# Designing a minibinder against a Pseudomonas LuxR-family two-component transcriptional regulator

Target sequence: MTIHILLADDHPASLAGASVILNNAARGRLQVAAYADSTDAMFLALMQRSFDLLVTDFFMPGGHQPDGLPMLATLREHWPSLPIVVLTSLREPCALGSILGLGVKGLVSKRAEPGELARAASQAAAGRTCLCSDVQRIMEQRYTHKGAWAREATTALTEREQQVLEASRGGLSARKIAEQMQRSERSVQRQRRRAMEKLGLQADAELCHRP

Starting minibinder sequence: MSLEELYEIITDLIPKVSEELKKQQLKVRAVMEEMLKTGYYEQSDIDMVRGAIKQLRIDIIEESQ

Predicted starting complex, target first:
Amino acid sequence: MTIHILLADDHPASLAGASVILNNAARGRLQVAAYADSTDAMFLALMQRSFDLLVTDFFMPGGHQPDGLPMLATLREHWPSLPIVVLTSLREPCALGSILGLGVKGLVSKRAEPGELARAASQAAAGRTCLCSDVQRIMEQRYTHKGAWAREATTALTEREQQVLEASRGGLSARKIAEQMQRSERSVQRQRRRAMEKLGLQADAELCHRP
Amino acid sequence: MSLEELYEIITDLIPKVSEELKKQQLKVRAVMEEMLKTGYYEQSDIDMVRGAIKQLRIDIIEESQ
Repeated sequence: MTIHILLADDHPASLAGASVILNNAARGRLQVAAYADSTDAMFLALMQRSFDLLVTDFFMPGGHQPDGLPMLATLREHWPSLPIVVLTSLREPCALGSILGLGVKGLVSKRAEPGELARAASQAAAGRTCLCSDVQRIMEQRYTHKGAWAREATTALTEREQQVLEASRGGLSARKIAEQMQRSERSVQRQRRRAMEKLGLQADAELCHRP
Repeated sequence: MSLEELYEIITDLIPKVSEELKKQQLKVRAVMEEMLKTGYYEQSDIDMVRGAIKQLRIDIIEESQ
């Protein structure tokens, strides 16, 4: 039985790269059946047909639908039977913990070996939770060195991060923010991702200390 | 490994594969060409194309068996 995957990522390199891995590494047991390059396209695809698995990035700025934790919460609420693997460059321990707390079935680093993504996809489709080794190491270090990484992660937003965050809260896309601030889209996207990571870590601090 | 080094590796692989793997390699290479041309990419984009190349190398070895 072939597992049909929706692959969602706004980076062409991630769509092409993850597609090769998912289509080839499980000897035909996995197939990317559709692609989405935004949150808007992802939700549209989910409303139009069924999939056995969603493999998605965590941040996809530029759509009208939210990315990040609100995106995952919406997915869990409206497609509760759909297993989700998050494929991400995010490395902040409390942010990763928040993703897991929403009930995703896999969490895979974009730097992971290709076999780890394929295994996580296969396990998630079978209803099992799977973390790649890099994510597992990060989560283990979180419990071993609690406090140290929290101090590094709670550093205040930089001026650029604050400006980008305020404009994003006003509803502007990364492209429009880049035009307003006379910065490259790349710089704006980097600052937005950094700001969201810092805010996610602030929200996660309570989860790390919960009894 | 730099994006330029990865581009050279995937280019060297293309003449050695079946038509199906060649289509996949050319798609990944086209994405890398756009990245090189524009300079618009992050380390995670490099990580994803590296992973794709690693998988394609495995596929070529298995196909040659």

All structures here are computer models, and the binding effects are predicted from them rather than measured.

## 1. What does methionine in place of Ala52 do?

The predicted effect is negative. In the binder's third helix, Ala52 lies against the target's Gly17 and Val20. Methionine reaches only those same residues, and although the binder gains contacts with target Ala13 and Glu113, its Gln55 loses Val20. A long side chain may be awkward where the two helices sit so close.

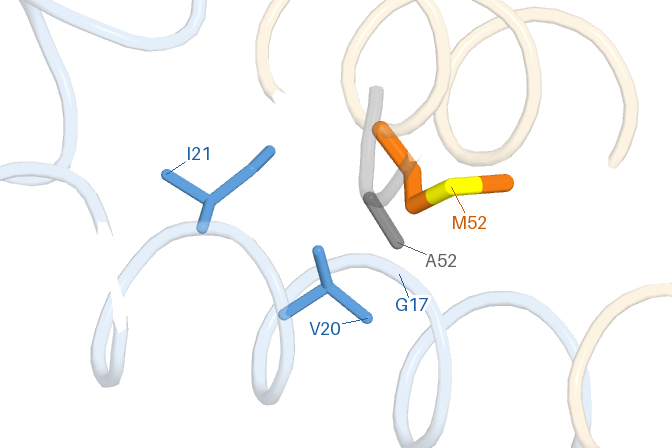
Methionine in place of Ala52 near target Gly17, Val20 and Ile21, with the old side chain gray, the new one orange and target residues blue. In every panel, a dashed line is a polar contact in that particular model; the description keeps to bonds found in a majority of the models.

## 2. How does serine in place of Tyr40 fare?

The calculation sees essentially no difference. Neither residue makes a lasting contact with the target from this binder loop, so removing the aromatic ring appears to cost the interface nothing.

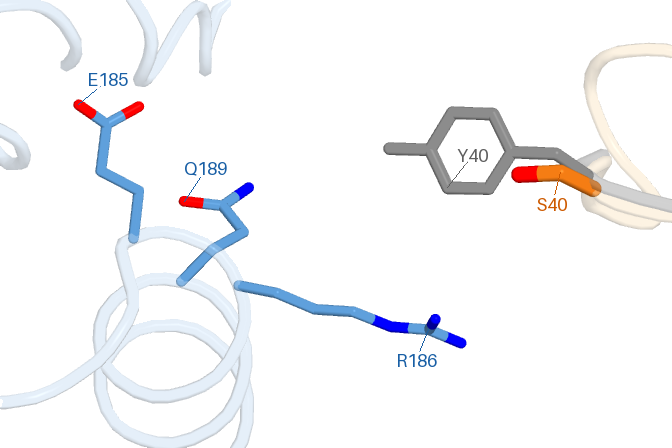
Serine in place of Tyr40, with target Glu185, Arg186 and Gln189.

## 3. What happens with isoleucine in place of Gln55?

This variant is disfavored by the calculation. Gln55, in the binder's third helix, stretches across the target's Val20, Ile21, Asn24, Ala25 and Pro114. Isoleucine keeps all but Ala25, while binder Met48 loses Gly17 and binder Asp59 loses its hydrogen bond to Asn24. Although the patch is largely nonpolar, glutamine's longer, unbranched chain seems to fit it better.

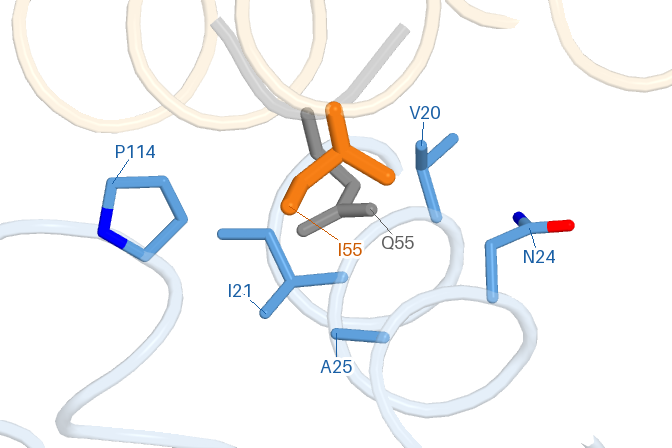
Isoleucine in place of Gln55, with target Val20, Ile21, Asn24, Ala25 and Pro114.

## 4. What comes of isoleucine in place of Val31?

The predicted effect is neutral. From the binder's second helix, both side chains rest on the target's Pro12 and Ala13, which suggests room for an extra carbon. Binder Gln24 picks up target Val20, and binder Glu42 forms a salt bridge with target Arg193, but neither brings a clear benefit.

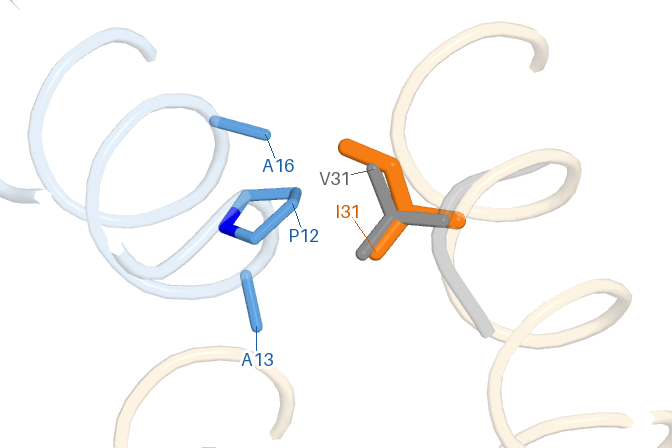
Isoleucine in place of Val31, with target Pro12, Ala13 and Ala16.

## 5. How about phenylalanine in place of Tyr40?

Again, the prediction hardly moves. Phenylalanine keeps the ring and drops the hydroxyl, and like tyrosine and serine it finds no consistent partner on the target. This binder loop position appears to contribute little to recognition.

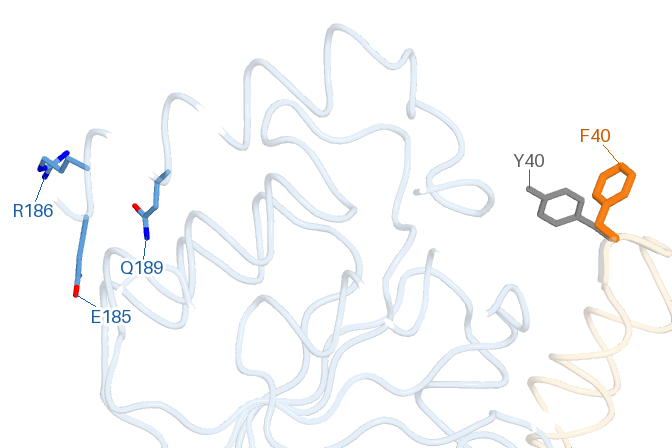
Phenylalanine in place of Tyr40, with target Glu185, Arg186 and Gln189.

## 6. What does glutamate in place of Lys27 do?

It is neither favored nor disfavored. The substitution reverses a charge in the binder's second helix, but neither side chain stays in touch with the target. The salt bridge from binder Glu42 to target Arg193 reappears, once more without an evident gain.

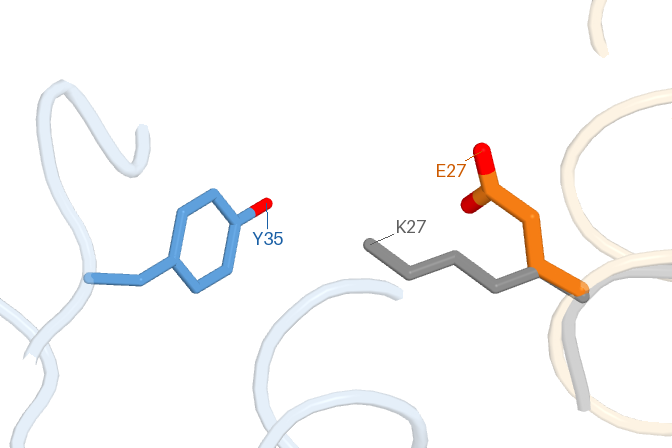
Glutamate in place of Lys27, with target Tyr35.

## 7. What happens with serine in place of Gln24?

The predicted effect is positive, and this variant becomes the parent. Gln24, in the binder's second helix, forms a hydrogen bond with the target's Asn24, whereas serine only grazes Asn24 and Val20. Binder Gln25 now reaches Val20, and binder Lys54 settles against Glu113.

There are losses too: binder Ser44, Ala52 and Gln55 part from target Lys110, Gly17 and Pro114, respectively. The contacts alone do not explain the improvement, though a smaller side chain may let the helix sit more comfortably.

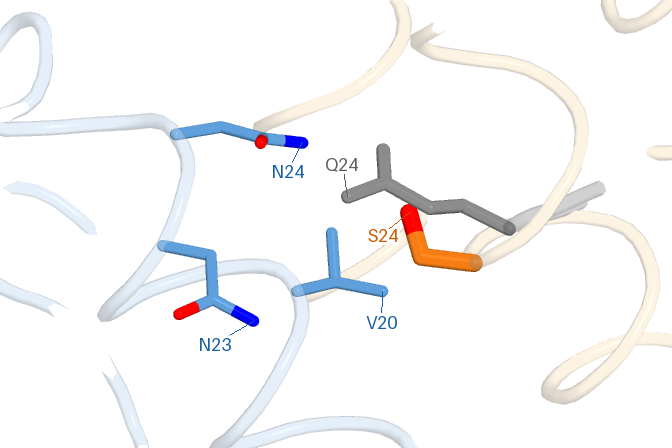
Serine in place of Gln24, with target Val20, Asn23 and Asn24.

## 8. How does methionine in place of Val31 fare?

The calculation disfavors it relative to the Ser24 parent. Methionine still covers the target's Pro12 and Ala13, but along the same binder helix Gln25 loses target Val20 and Val28 loses target Ala16. Since isoleucine is tolerated here, the trouble may be methionine's extra length, which could nudge the helix away.

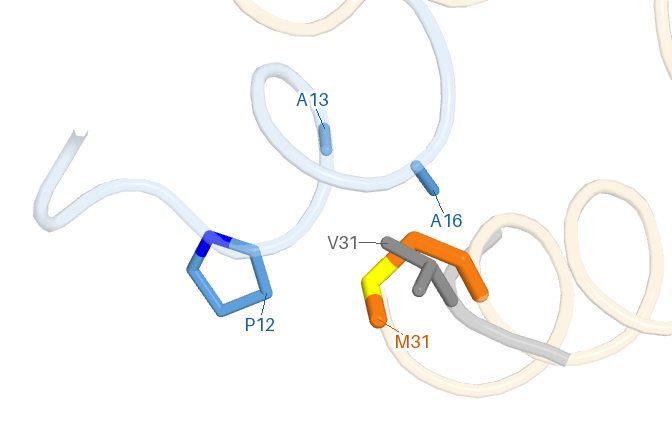
Methionine in place of Val31, with target Pro12, Ala13 and Ala16.

## 9. What comes of glycine in place of Ala52?

The predicted effect is negative. The parent's alanine touches the target's Val20, while glycine makes only faint contact with Gly17, Val20 and Ile21. Binder Gln25 also loses Val20, Lys54 loses its packing with Glu113, and Asp59 loses its hydrogen bond to Asn24.

Glycine removes a methyl group and tends to destabilize helices. With methionine also disfavored, alanine looks like the best-matched size of those tried.

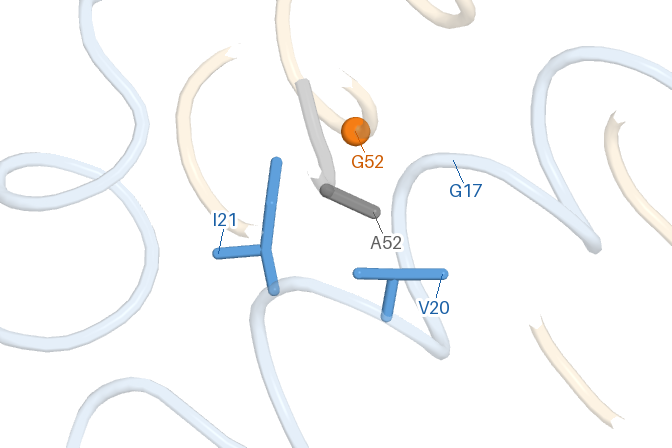
Glycine in place of Ala52, with target Gly17, Val20 and Ile21.

## 10. What does tyrosine in place of Gln25 do?

This substitution is favored by the calculation and joins Ser24 in the parent. Tyrosine keeps glutamine's contact with the target's Val20 and adds a hydrogen bond to Asn24. Binder Val28 also meets Val20, while Ala52 and Gln55 give it up, so coverage of that valine shifts toward the binder's second helix. A broad ring with a polar tip plausibly suits a nonpolar residue lying beside an amide.

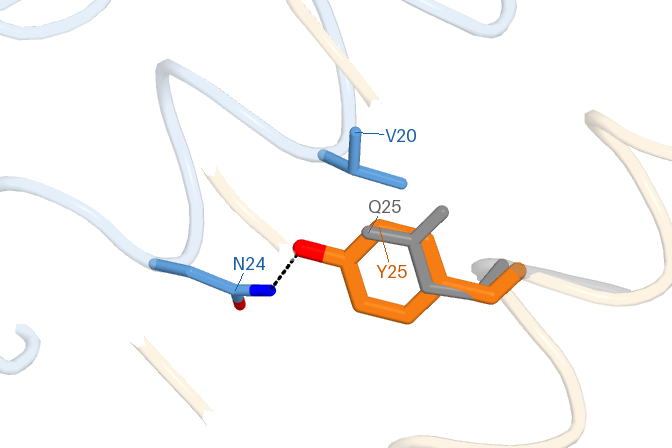
Tyrosine in place of Gln25, with target Val20 and Asn24.

## 11. How about arginine in place of Tyr25?

The predicted effect is strongly negative. Arginine merely brushes the target's Val20 and Asn24, giving up tyrosine's packing and hydrogen bond. Binder Val28 leaves Val20, and the return of Ala52 and Gln55 to it does not compensate. A flexible, charged chain is probably a poor cover for this uncharged spot.

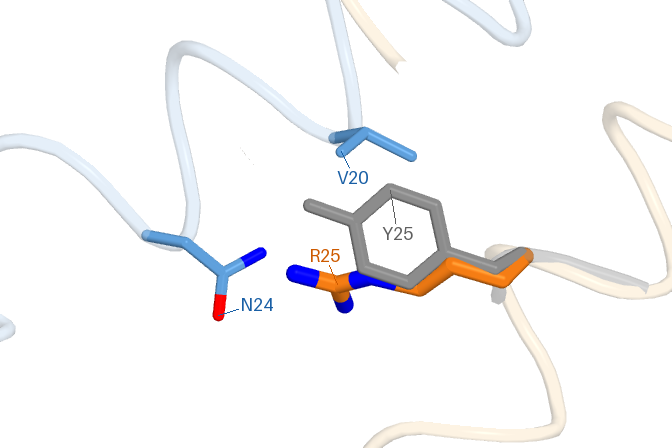
Arginine in place of Tyr25, with target Val20 and Asn24.

## 12. What happens with tryptophan in place of Met48?

The calculation disfavors it heavily. Met48, in the binder's third helix, nestles among the target's Ser14, Gly17, Ala18, Leu87 and Lys110. Tryptophan keeps these, adds Ala13, Ile21 and Leu117, and forms a hydrogen bond with Ser14. Farther along the helix, however, binder Glu62 loses its salt bridge to target Arg27.

These contacts do not account for so large a setback. The rigid ring may strain a site that flexible methionine fills easily, so touching more of the target need not mean fitting it better.

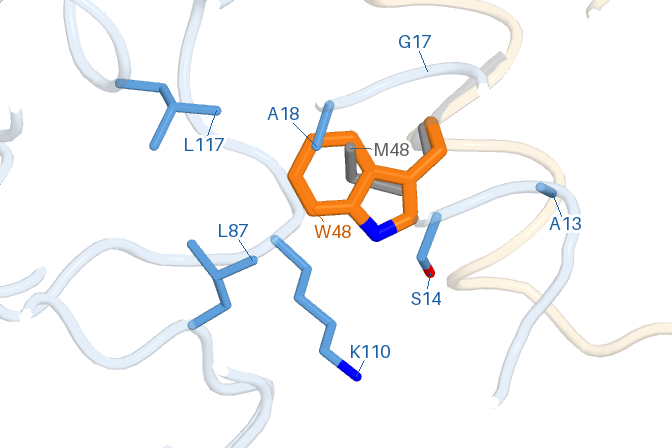
Tryptophan in place of Met48, with target Ala13, Ser14, Gly17, Ala18, Leu87, Lys110 and Leu117.

## 13. How does lysine in place of Tyr25 fare?

Here the predicted effect is sharply negative. Tyrosine engages the target's Val20 and Asn24, but with lysine the model cannot place the binder reliably, so no new contacts can be described. Together with arginine, this suggests that a long, positively charged side chain cannot stand in for the ring.

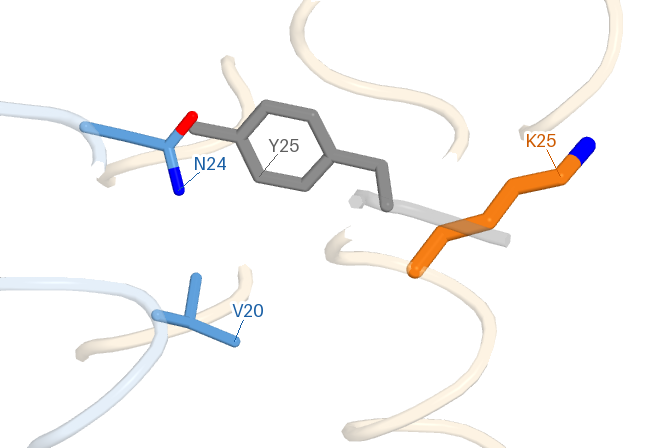
Lysine in place of Tyr25, with target Val20 and Asn24.

## 14. What comes of lysine in place of Gln43?

The prediction stays about level with the parent's. Gln43, early in the binder's third helix, has no regular target contact. Lysine brings a positive charge near the target's Arg111, which could be repulsive, but both chains are flexible and may be able to turn toward water.

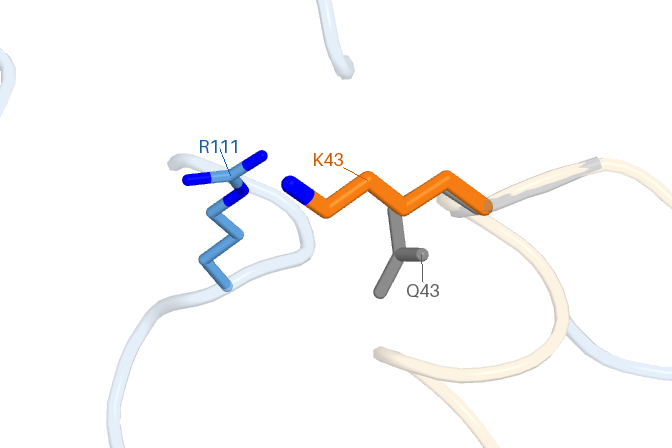
Lysine in place of Gln43, with target Arg111.

## 15. What does alanine in place of Leu21 do?

It has no clear predicted effect. Leu21, in the binder's second helix, only skims the target's Asn24, and alanine does not keep even that contact. The salt bridge from binder Glu62 to target Arg27 also disappears, so its loss alone is unlikely to explain the result with tryptophan at binder position 48.

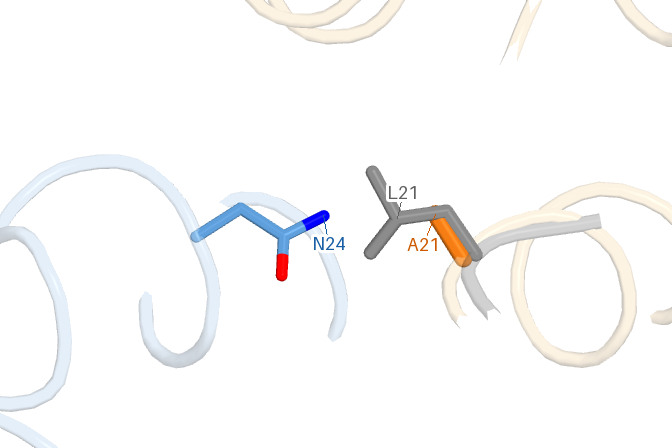
Alanine in place of Leu21, with target Asn24.

## 16. What happens with phenylalanine in place of Leu21?

The calculation treats it much like the parent. The ring rests more fully against the target's Asn24 than leucine does, but a nonpolar group probably gains little from that polar residue. With small and large side chains faring alike, this binder position seems peripheral.

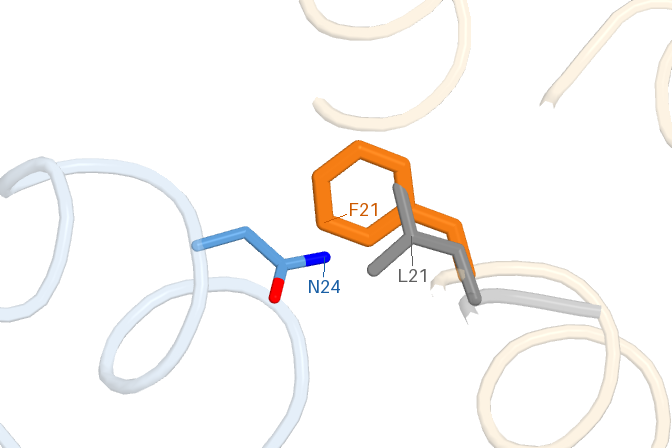
Phenylalanine in place of Leu21, with target Asn24.

## 17. How about lysine in place of Arg50?

The predicted effect is negligible. The substitution preserves a positive charge in the binder's third helix, and neither side chain makes sustained contact with the target. The parent keeps Arg50.

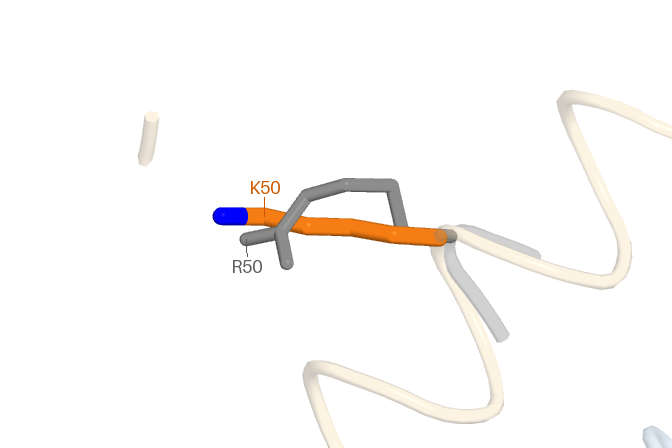
Lysine in place of Arg50, with no target residue close enough to be drawn.

## Which design comes out best?

The best design carries serine in place of Gln24 and tyrosine in place of Gln25. The calculation strongly favors it over the starting design, and its interface is modelled with confidence.

Final sequence: MSLEELYEIITDLIPKVSEELKKSYLKVRAVMEEMLKTGYYEQSDIDMVRGAIKQLRIDIIEESQ

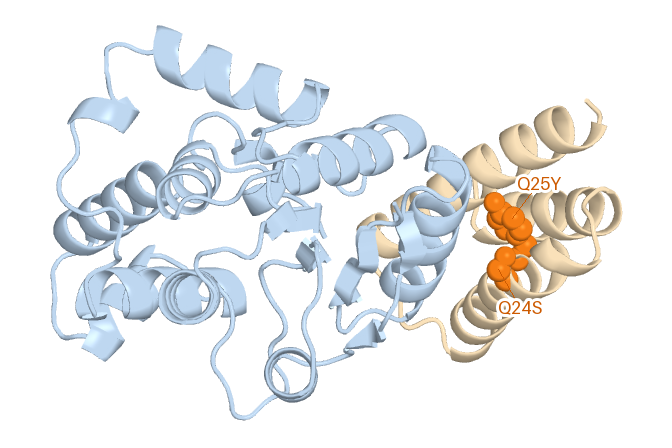
The final complex, with the target pale blue, the binder pale orange and the side chains that differ from the start as orange spheres.

## What does this target want from a binder?

The predictions favor close, well-sized packing along the target's helical surface from Pro12 to Ala25. In the binder's second helix, they favor tyrosine at position 25, covering target Val20 and hydrogen bonding to Asn24, with a small serine beside it at 24. Binder Val28 lies against Ala16 and Val20, and a compact branched residue at 31, valine or isoleucine, suits Pro12 and Ala13.

In the third helix, they favor flexible methionine at 48 among target Ser14, Gly17, Ala18, Leu87 and Lys110, alanine at 52, and glutamine at 55 across Ile21, Asn24 and Ala25.

Polar links complete the modelled interface: binder Asp45 to target His11, Lys54 to Glu113, Asp59 to Asn24 and Glu62 to Arg27. Binder Glu42 and Asp47 also touch His11 and Arg111, respectively. None of these binder residues is substituted, so their individual worth is uncertain.

The calculation argues most strongly against arginine or lysine at binder position 25 and tryptophan at 48. It also disfavors methionine at 31 or 52, glycine at 52 and isoleucine at 55. Binder positions 21, 27, 40, 43 and 50 tolerate the substitutions tried, with no predicted gain.